# A nanobody against an Imm74 family immunity protein

A tyrosine sits in a loop of an Imm74 family immunity protein from Gammaproteobacteria, with a methionine beside it and a helix and the N-terminal strand nearby. This surface is the target of a nanobody that is mutated round by round, each time from the best design so far. All structures and binding effects here are model predictions, not experimental findings.

Target sequence: MKITGTNSYIILDDDGRKIKVEGEMVIGGFIADIKSIKNFEPPYKKEELTEETKREYIDKTIKKTVGTYMEIKFE

Starting nanobody: QVQLVESGGGLVQPGGSLRLSCAASGFTFSDMDFNWYRQVPGQGLEWVTSIPDPDWIFYADSVKGRFTVSRDNPKSTVSLQMNSLKPEDTGVYYCMAPRKGSLEPSHWGQGTQVTVSS

Structure prediction before any mutation:
Amino acid sequence: MKITGTNSYIILDDDGRKIKVEGEMVIGGFIADIKSIKNFEPPYKKEELTEETKREYIDKTIKKTVGTYMEIKFE
Amino acid sequence: QVQLVESGGGLVQPGGSLRLSCAASGFTFSDMDFNWYRQVPGQGLEWVTSIPDPDWIFYADSVKGRFTVSRDNPKSTVSLQMNSLKPEDTGVYYCMAPRKGSLEPSHWGQGTQVTVSS
């Protein structure tokens, strides 16, 4: 999984299927807003983003970032 | 014994480009999260970009699309390519590498001056 973003959002990229998650950068990490997750980013906007798939993206992100200076938490 | 040395700053006109480098030594390169900060005149330190891993890159909203950060593990260097520079990008740019598991910055370079002016 590839993670990019700014101080106001992150992009979670799993094999080209991207979701945007809004949030807030804090000391030692980023607080991501689960409610901001809507659809896949183009070109996959038509593909259904199921709750199961959202959980998979969230779990991969937490696992990748735990214990780092940019730890990502979901609220 | 950790050392970070920035270079590549200078005077450039608006719309111009600069490439900053941060040479790192005295630690395991893969264990460190690398960051660029800047001290803008009349403001405090501002976070610019982070690259904890090649697949994990963050930019401040104000620089996204204009700046590109990269890591060169064989050379133990971090680079910041700055394009489409604006007067508000003027400042002293610092490389910073915190220890993993710490919320405190532990290592800073001495800084390099970037001036964007006609």

Numbering is sequential along each chain and follows no antibody scheme. At the start, the target tyrosine, Y69, meets binder D33 from CDR1 and M96 and P98 from CDR3. The backbone of CDR2 pairs with the target strand at I3 and G5, while binder W56 and F58 lie against target I3, M70 and their neighbours.

## CDR1, CDR3 and the aromatic contact in CDR2

Round 1 makes R99K in CDR3, where the arginine has no lasting contact with the target. The predicted effect on binding is neutral, and the starting design stays. The lysine keeps the positive charge and likewise finds no partner.

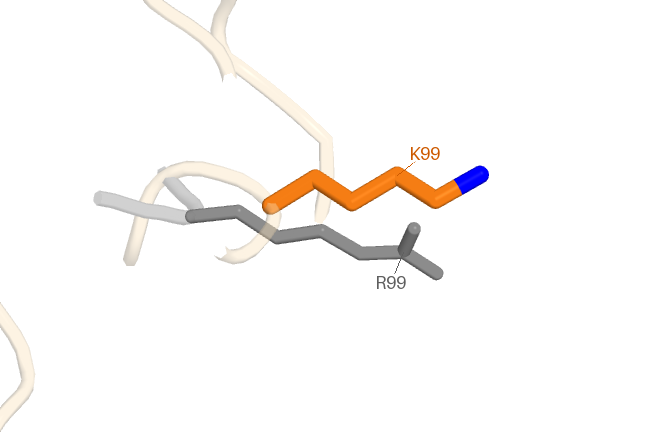
R99K, with the old side chain in gray and the new in orange; target residues, blue in close-ups, are too distant to be drawn here. The close-ups each come from a single predicted structure, whose polar contacts are dashed; some don't hold up in repeat predictions, and the text doesn't count them.

Round 2 makes N35Y in CDR1, replacing an asparagine that only grazes target Y69. The mutation lowers predicted affinity and is dropped. The mutant cannot be placed on the target with confidence, so crowding by the larger ring is only a possible explanation.

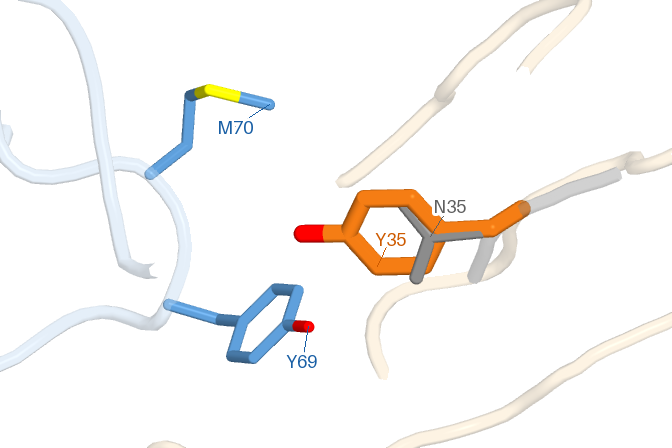
N35Y with target Y69 and M70.

Round 3 makes W56F in CDR2, where the tryptophan lies against target I3, K64, T65, T68 and M70. The binder with W56F is predicted to outbind the starting design by a wide margin and becomes the best design so far. The phenylalanine retains target I3, T65 and M70 and reaches I72, while binder F58 trades target I3 for T6 and F30. The smaller ring probably fits better into this largely nonpolar patch between strand and helix.

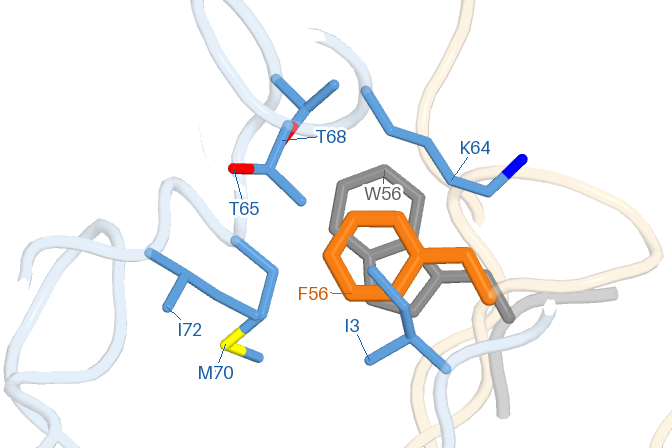
W56F with target I3, K64, T65, T68, M70 and I72.

## Around the tyrosine loop

Round 4 makes D33S in CDR1. The aspartate touches target T68 and Y69 and forms a hydrogen bond to the Y69 backbone. In the model, D33S seems to hurt binding, and it is set aside. The serine loses the hydrogen bond and merely brushes Y69, which suggests that it is too short to engage the loop backbone.

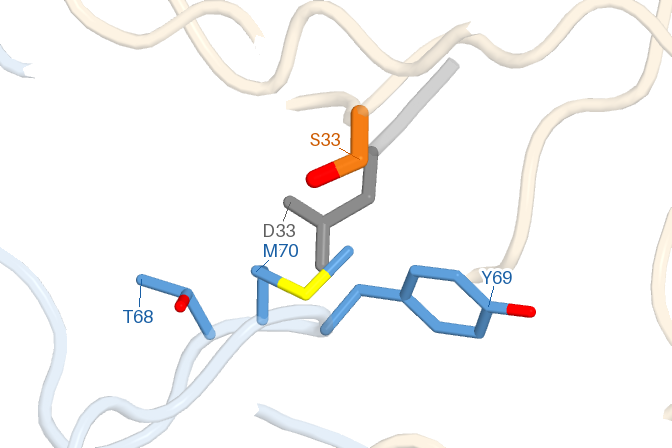
D33S with target T68, Y69 and M70.

Round 5 makes G101P at a CDR3 glycine that currently has no stable target contact. The computed effect on binding is neutral, so the glycine stays. Proline makes no stable contact either, although binder N35 now rests against target Y69. The loop appears to tolerate a stiffer backbone without profiting from it.

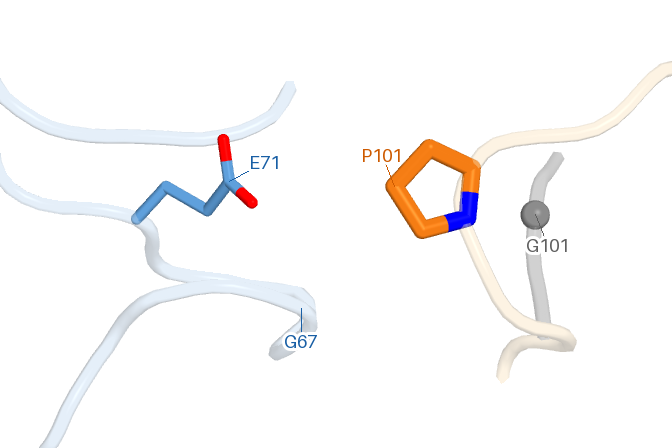
G101P with target G67 and E71.

Round 6 makes S50L in CDR2, where the serine just reaches target M70. This raises predicted affinity, and S50L is carried forward. The leucine lies against both Y69 and M70 of the target. Nearby, binder P52 and F56 gain contact with target T68, and binder F58 with target I72. A larger hydrophobic side chain probably fills space that serine leaves open beside the ring and the methionine.

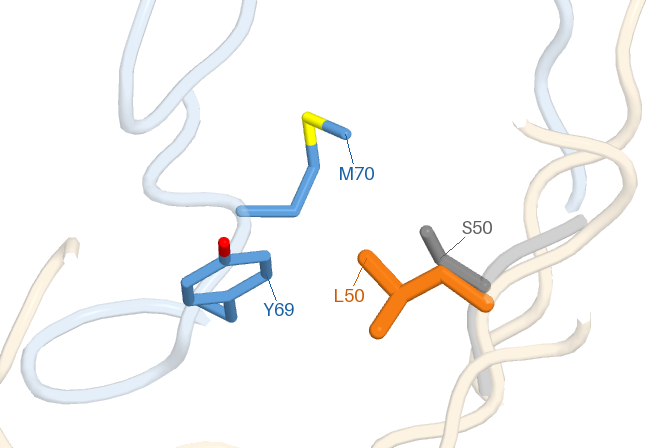
S50L with target Y69 and M70.

Round 7 makes P98A in CDR3, replacing a proline that rests on target Y69. The binder with P98A is predicted to match the best design so far, which remains unchanged. Alanine keeps the contact, so a small nonpolar side chain seems sufficient.

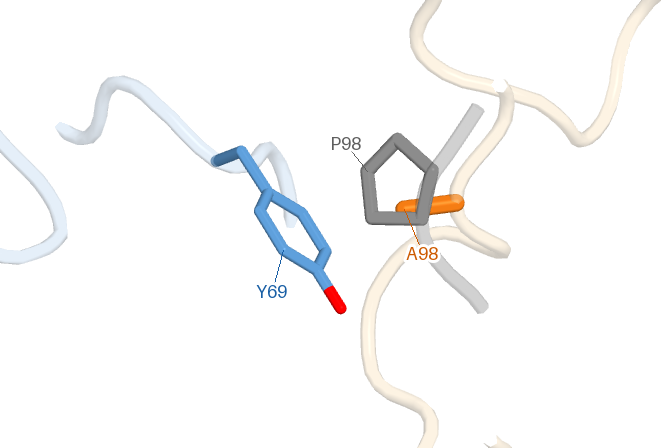
P98A with target Y69.

Round 8 makes M96L at the base of CDR3, where the methionine lightly touches target Y69. M96L seems to hurt modelled binding and is not kept. The leucine has no lasting target contact, binder L50 loses target Y69, and binder D33 and P52 lose their packing against target T68. Leucine branches where methionine is slender and flexible, and that shape may unsettle the fit around the loop.

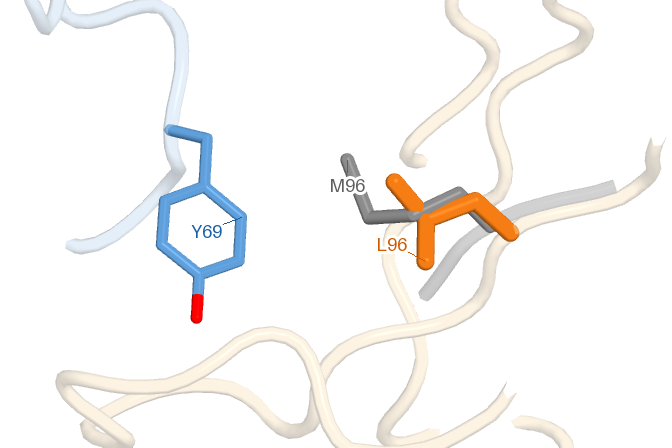
M96L with target Y69.

## The CDR2 turn and the helix

Round 9 combines D55Q, F56S and I57S. Binder D55 touches target K2 and pairs with the I3 backbone, binder F56 contacts target I3, T65, T68, M70 and I72, and binder I57 pairs with the target backbone at I3 and G5. The predicted effect on binding is strongly negative, and the set is discarded.

S57 preserves its backbone hydrogen bonds, but Q55 keeps only the contact with target K2, and S56 touches only target I3. Loss of the aromatic ring is a plausible cause, though the round cannot separate it from the other mutations.

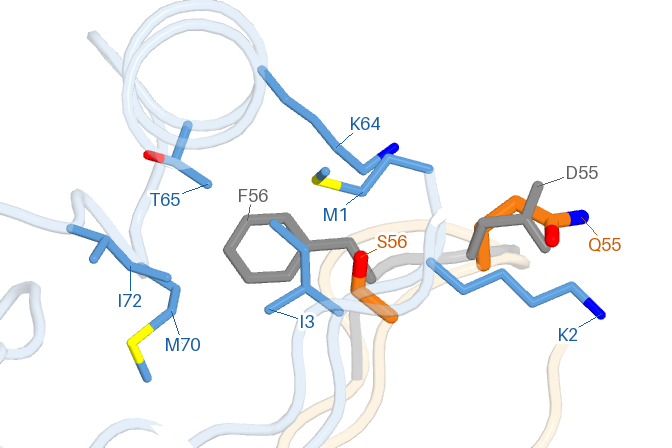
F56S and D55Q with target M1, K2, I3, K64, T65, M70 and I72.

Round 10 makes D53Q in CDR2, where the aspartate forms a salt bridge with K64 on the target helix. Predicted affinity is essentially unchanged, and D53 stays. The glutamine hydrogen-bonds to that lysine's side chain and backbone, while binder D55 takes over the salt bridge. These contacts may offset the lost charge.

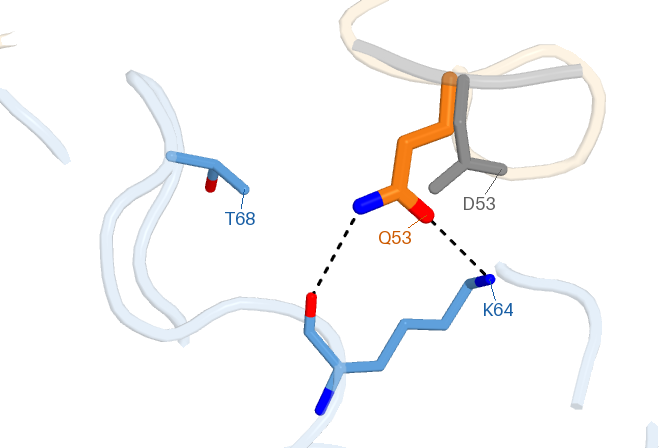
D53Q with target K64 and T68.

## From the tyrosine loop to the strand

Round 11 makes D33E, again replacing the aspartate that touches target T68 and Y69 and bonds to the Y69 backbone. The binder with D33E is expected to bind about as well as the best design so far and is not adopted. Glutamate reproduces those contacts. Taken with the serine result, this suggests that the position suits a carboxylate able to reach the loop backbone, with some latitude in length.

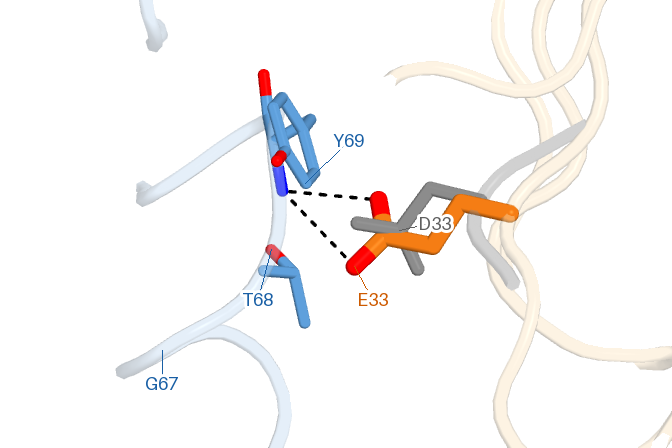
D33E with target G67, T68 and Y69.

Round 12 makes P98N at the CDR3 proline that lies against target Y69. The mutation seems to weaken predicted binding, so proline stays. Asparagine still touches Y69, but binder L50 no longer does. Since alanine is tolerated here, the likely problem is the polarity or shape of the amide beside the tyrosine.

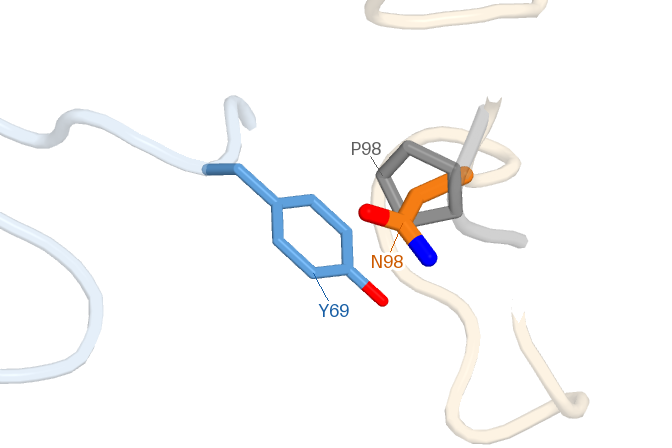
P98N with target Y69.

Round 13 combines L50S, F56N and P105G. Binder L50 contacts target Y69 and M70, binder F56 occupies the patch around target I3 and M70, and P105 in CDR3 has no regular partner. This binder is predicted to fall far short of the best design so far and is dropped.

S50 only skims the target loop, N56 has a hydrogen bond to the target I3 backbone in place of the ring's packing, and G105 stays out of contact. The individual costs are unknown, but the result fits rounds 6 and 9 in suggesting that small polar groups replace nonpolar bulk poorly here.

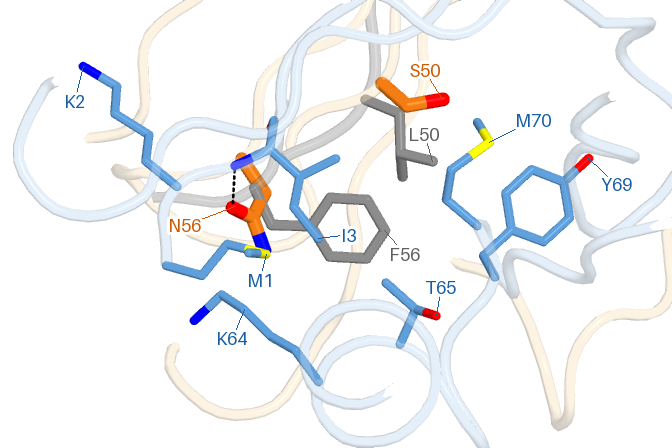
F56N and L50S with target M1, K2, I3, K64, T65, Y69 and M70.

Round 14 makes Y59L in CDR2. The binder tyrosine touches target T4, and its backbone hydrogen-bonds to target G5 and T6. The modelled effect on binding is neutral, and Y59 is retained. Leucine gives up T4 but preserves the hydrogen bonds, so this position probably contributes mainly through its backbone.

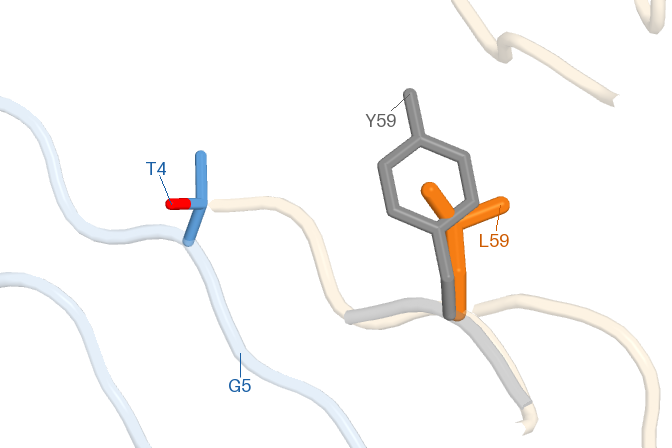
Y59L with target T4 and G5.

## CDR3 and the edges of the site

Round 15 makes R99K again, now alongside W56F and S50L, with the arginine still lacking a steady partner. This time it raises predicted affinity and is carried forward. The lysine has no stable target contact itself, but binder N35 and M96 settle against target Y69, and binder L103 against target G28. The benefit may be indirect, and the contacts do not explain why it is absent in round 1.

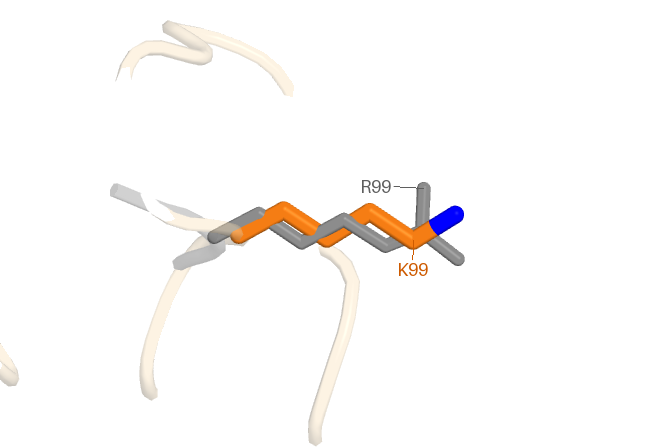
R99K, with no target residue near enough to be drawn.

Round 16 combines G101P, L103D and P105D in CDR3. G101 has no lasting contact, L103 touches target G28 and bonds through its backbone to target Y69, and P105 grazes that tyrosine. The combination seems to hurt computed binding and is set aside.

P101 reaches Y69, but neither aspartate finds a partner, and binder N35 and M96 lose their hold on the ring. Placing unpaired negative charges near this surface may be costly, although no single mutation can be blamed.

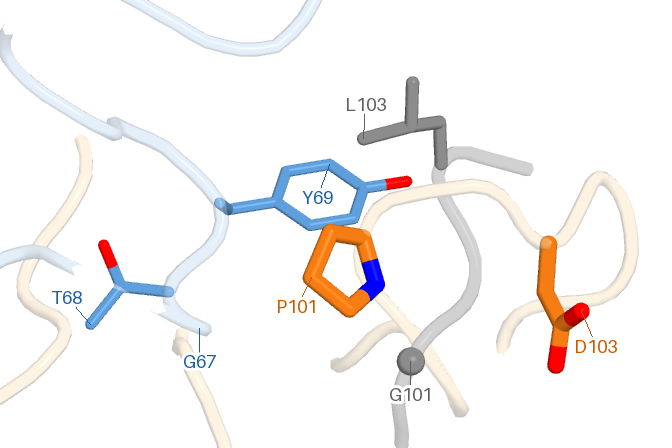
L103D and G101P with target G67, T68 and Y69, the old binder superimposed on the new pose.

Round 17 combines P52V in CDR2 with P98A and G101P in CDR3. P52 touches target T68, P98 touches target Y69, and G101 has no steady partner. The predicted effect on binding is positive, and all three mutations are kept.

V52 and A98 maintain the old contacts, P101 lies against target G28 and Y69, and the backbone of binder K99 now pairs with that of Y69, although binder D33, F58 and Y59 give up some packing. Moving the prolines may reshape the loops favorably. P98A and G101P are each neutral alone in earlier designs, and P52V is never tested alone, so the credit belongs to the combination.

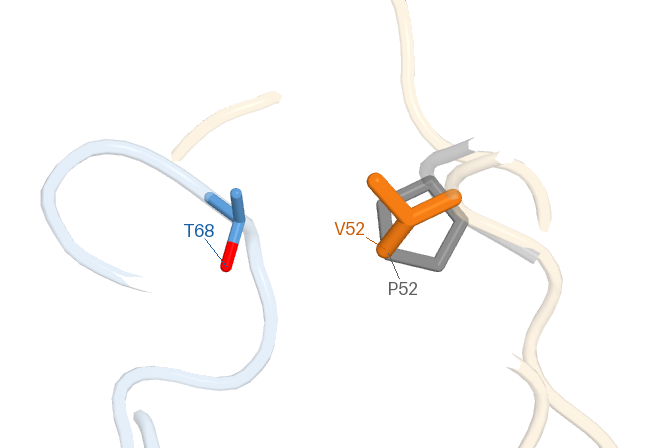
P52V with target T68.

Round 18 makes D53S, replacing the CDR2 aspartate that forms the salt bridge with target K64. Predicted affinity stays about the same, and D53 remains. The serine has no stable contact, and a salt bridge between binder K100 and target E71 also disappears. These charge pairs seem to add little, perhaps because water competes for them.

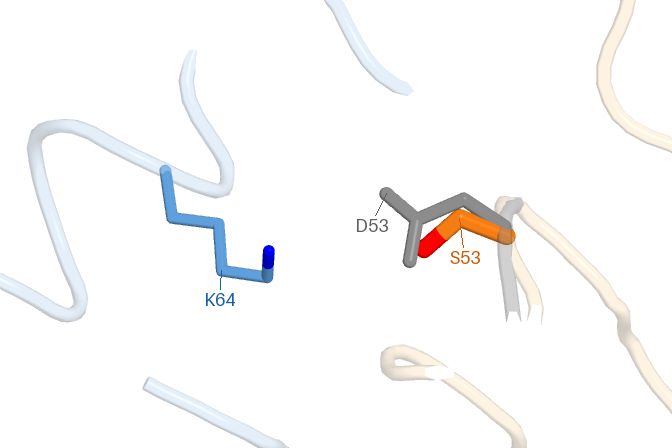
D53S with target K64.

## The whole interface

The best design overall comes from round 17 and carries S50L, P52V, W56F, P98A, R99K and G101P. It is predicted to bind far better than the starting nanobody, and its interface is modelled with confidence.

Final nanobody: QVQLVESGGGLVQPGGSLRLSCAASGFTFSDMDFNWYRQVPGQGLEWVTLIVDPDFIFYADSVKGRFTVSRDNPKSTVSLQMNSLKPEDTGVYYCMAAKKPSLEPSHWGQGTQVTVSS

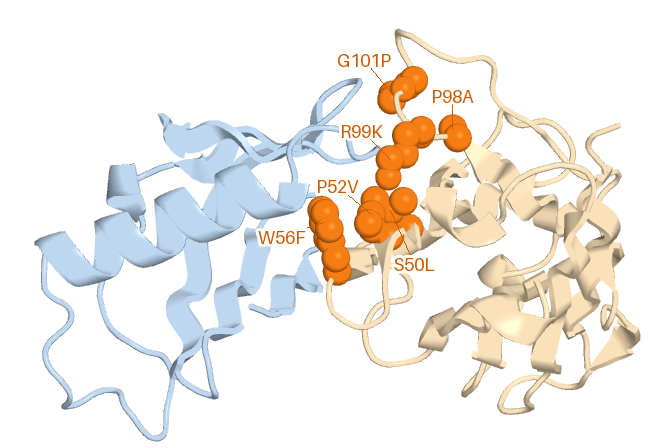
The final complex, with the target in pale blue, the binder in pale orange and side chains that differ from the start as orange spheres.

The predictions favor a binder that brings well-fitted nonpolar side chains to target I3, Y69 and M70. Phenylalanine at binder position 56 gives the largest gain, and leucine at 50 adds contact with both loop residues. Binder F58 also lies in the nonpolar patch, though it is never varied. Alongside them, binder positions 55, 57 and 59 pair with the target strand through their backbones.

Around target Y69, the predictions favor aspartate or glutamate at binder position 33, asparagine over tyrosine at 35, methionine over leucine at 96, and proline or alanine at 98. Binder K99 helps only in the later context, and V52, A98 and P101 are supported as a set. The side chains at 53 and 59 tolerate the changes tried. The predictions argue against serine at 33, asparagine at 98, and combinations that put small polar residues at 50 and 56 or acidic ones at 103 and 105.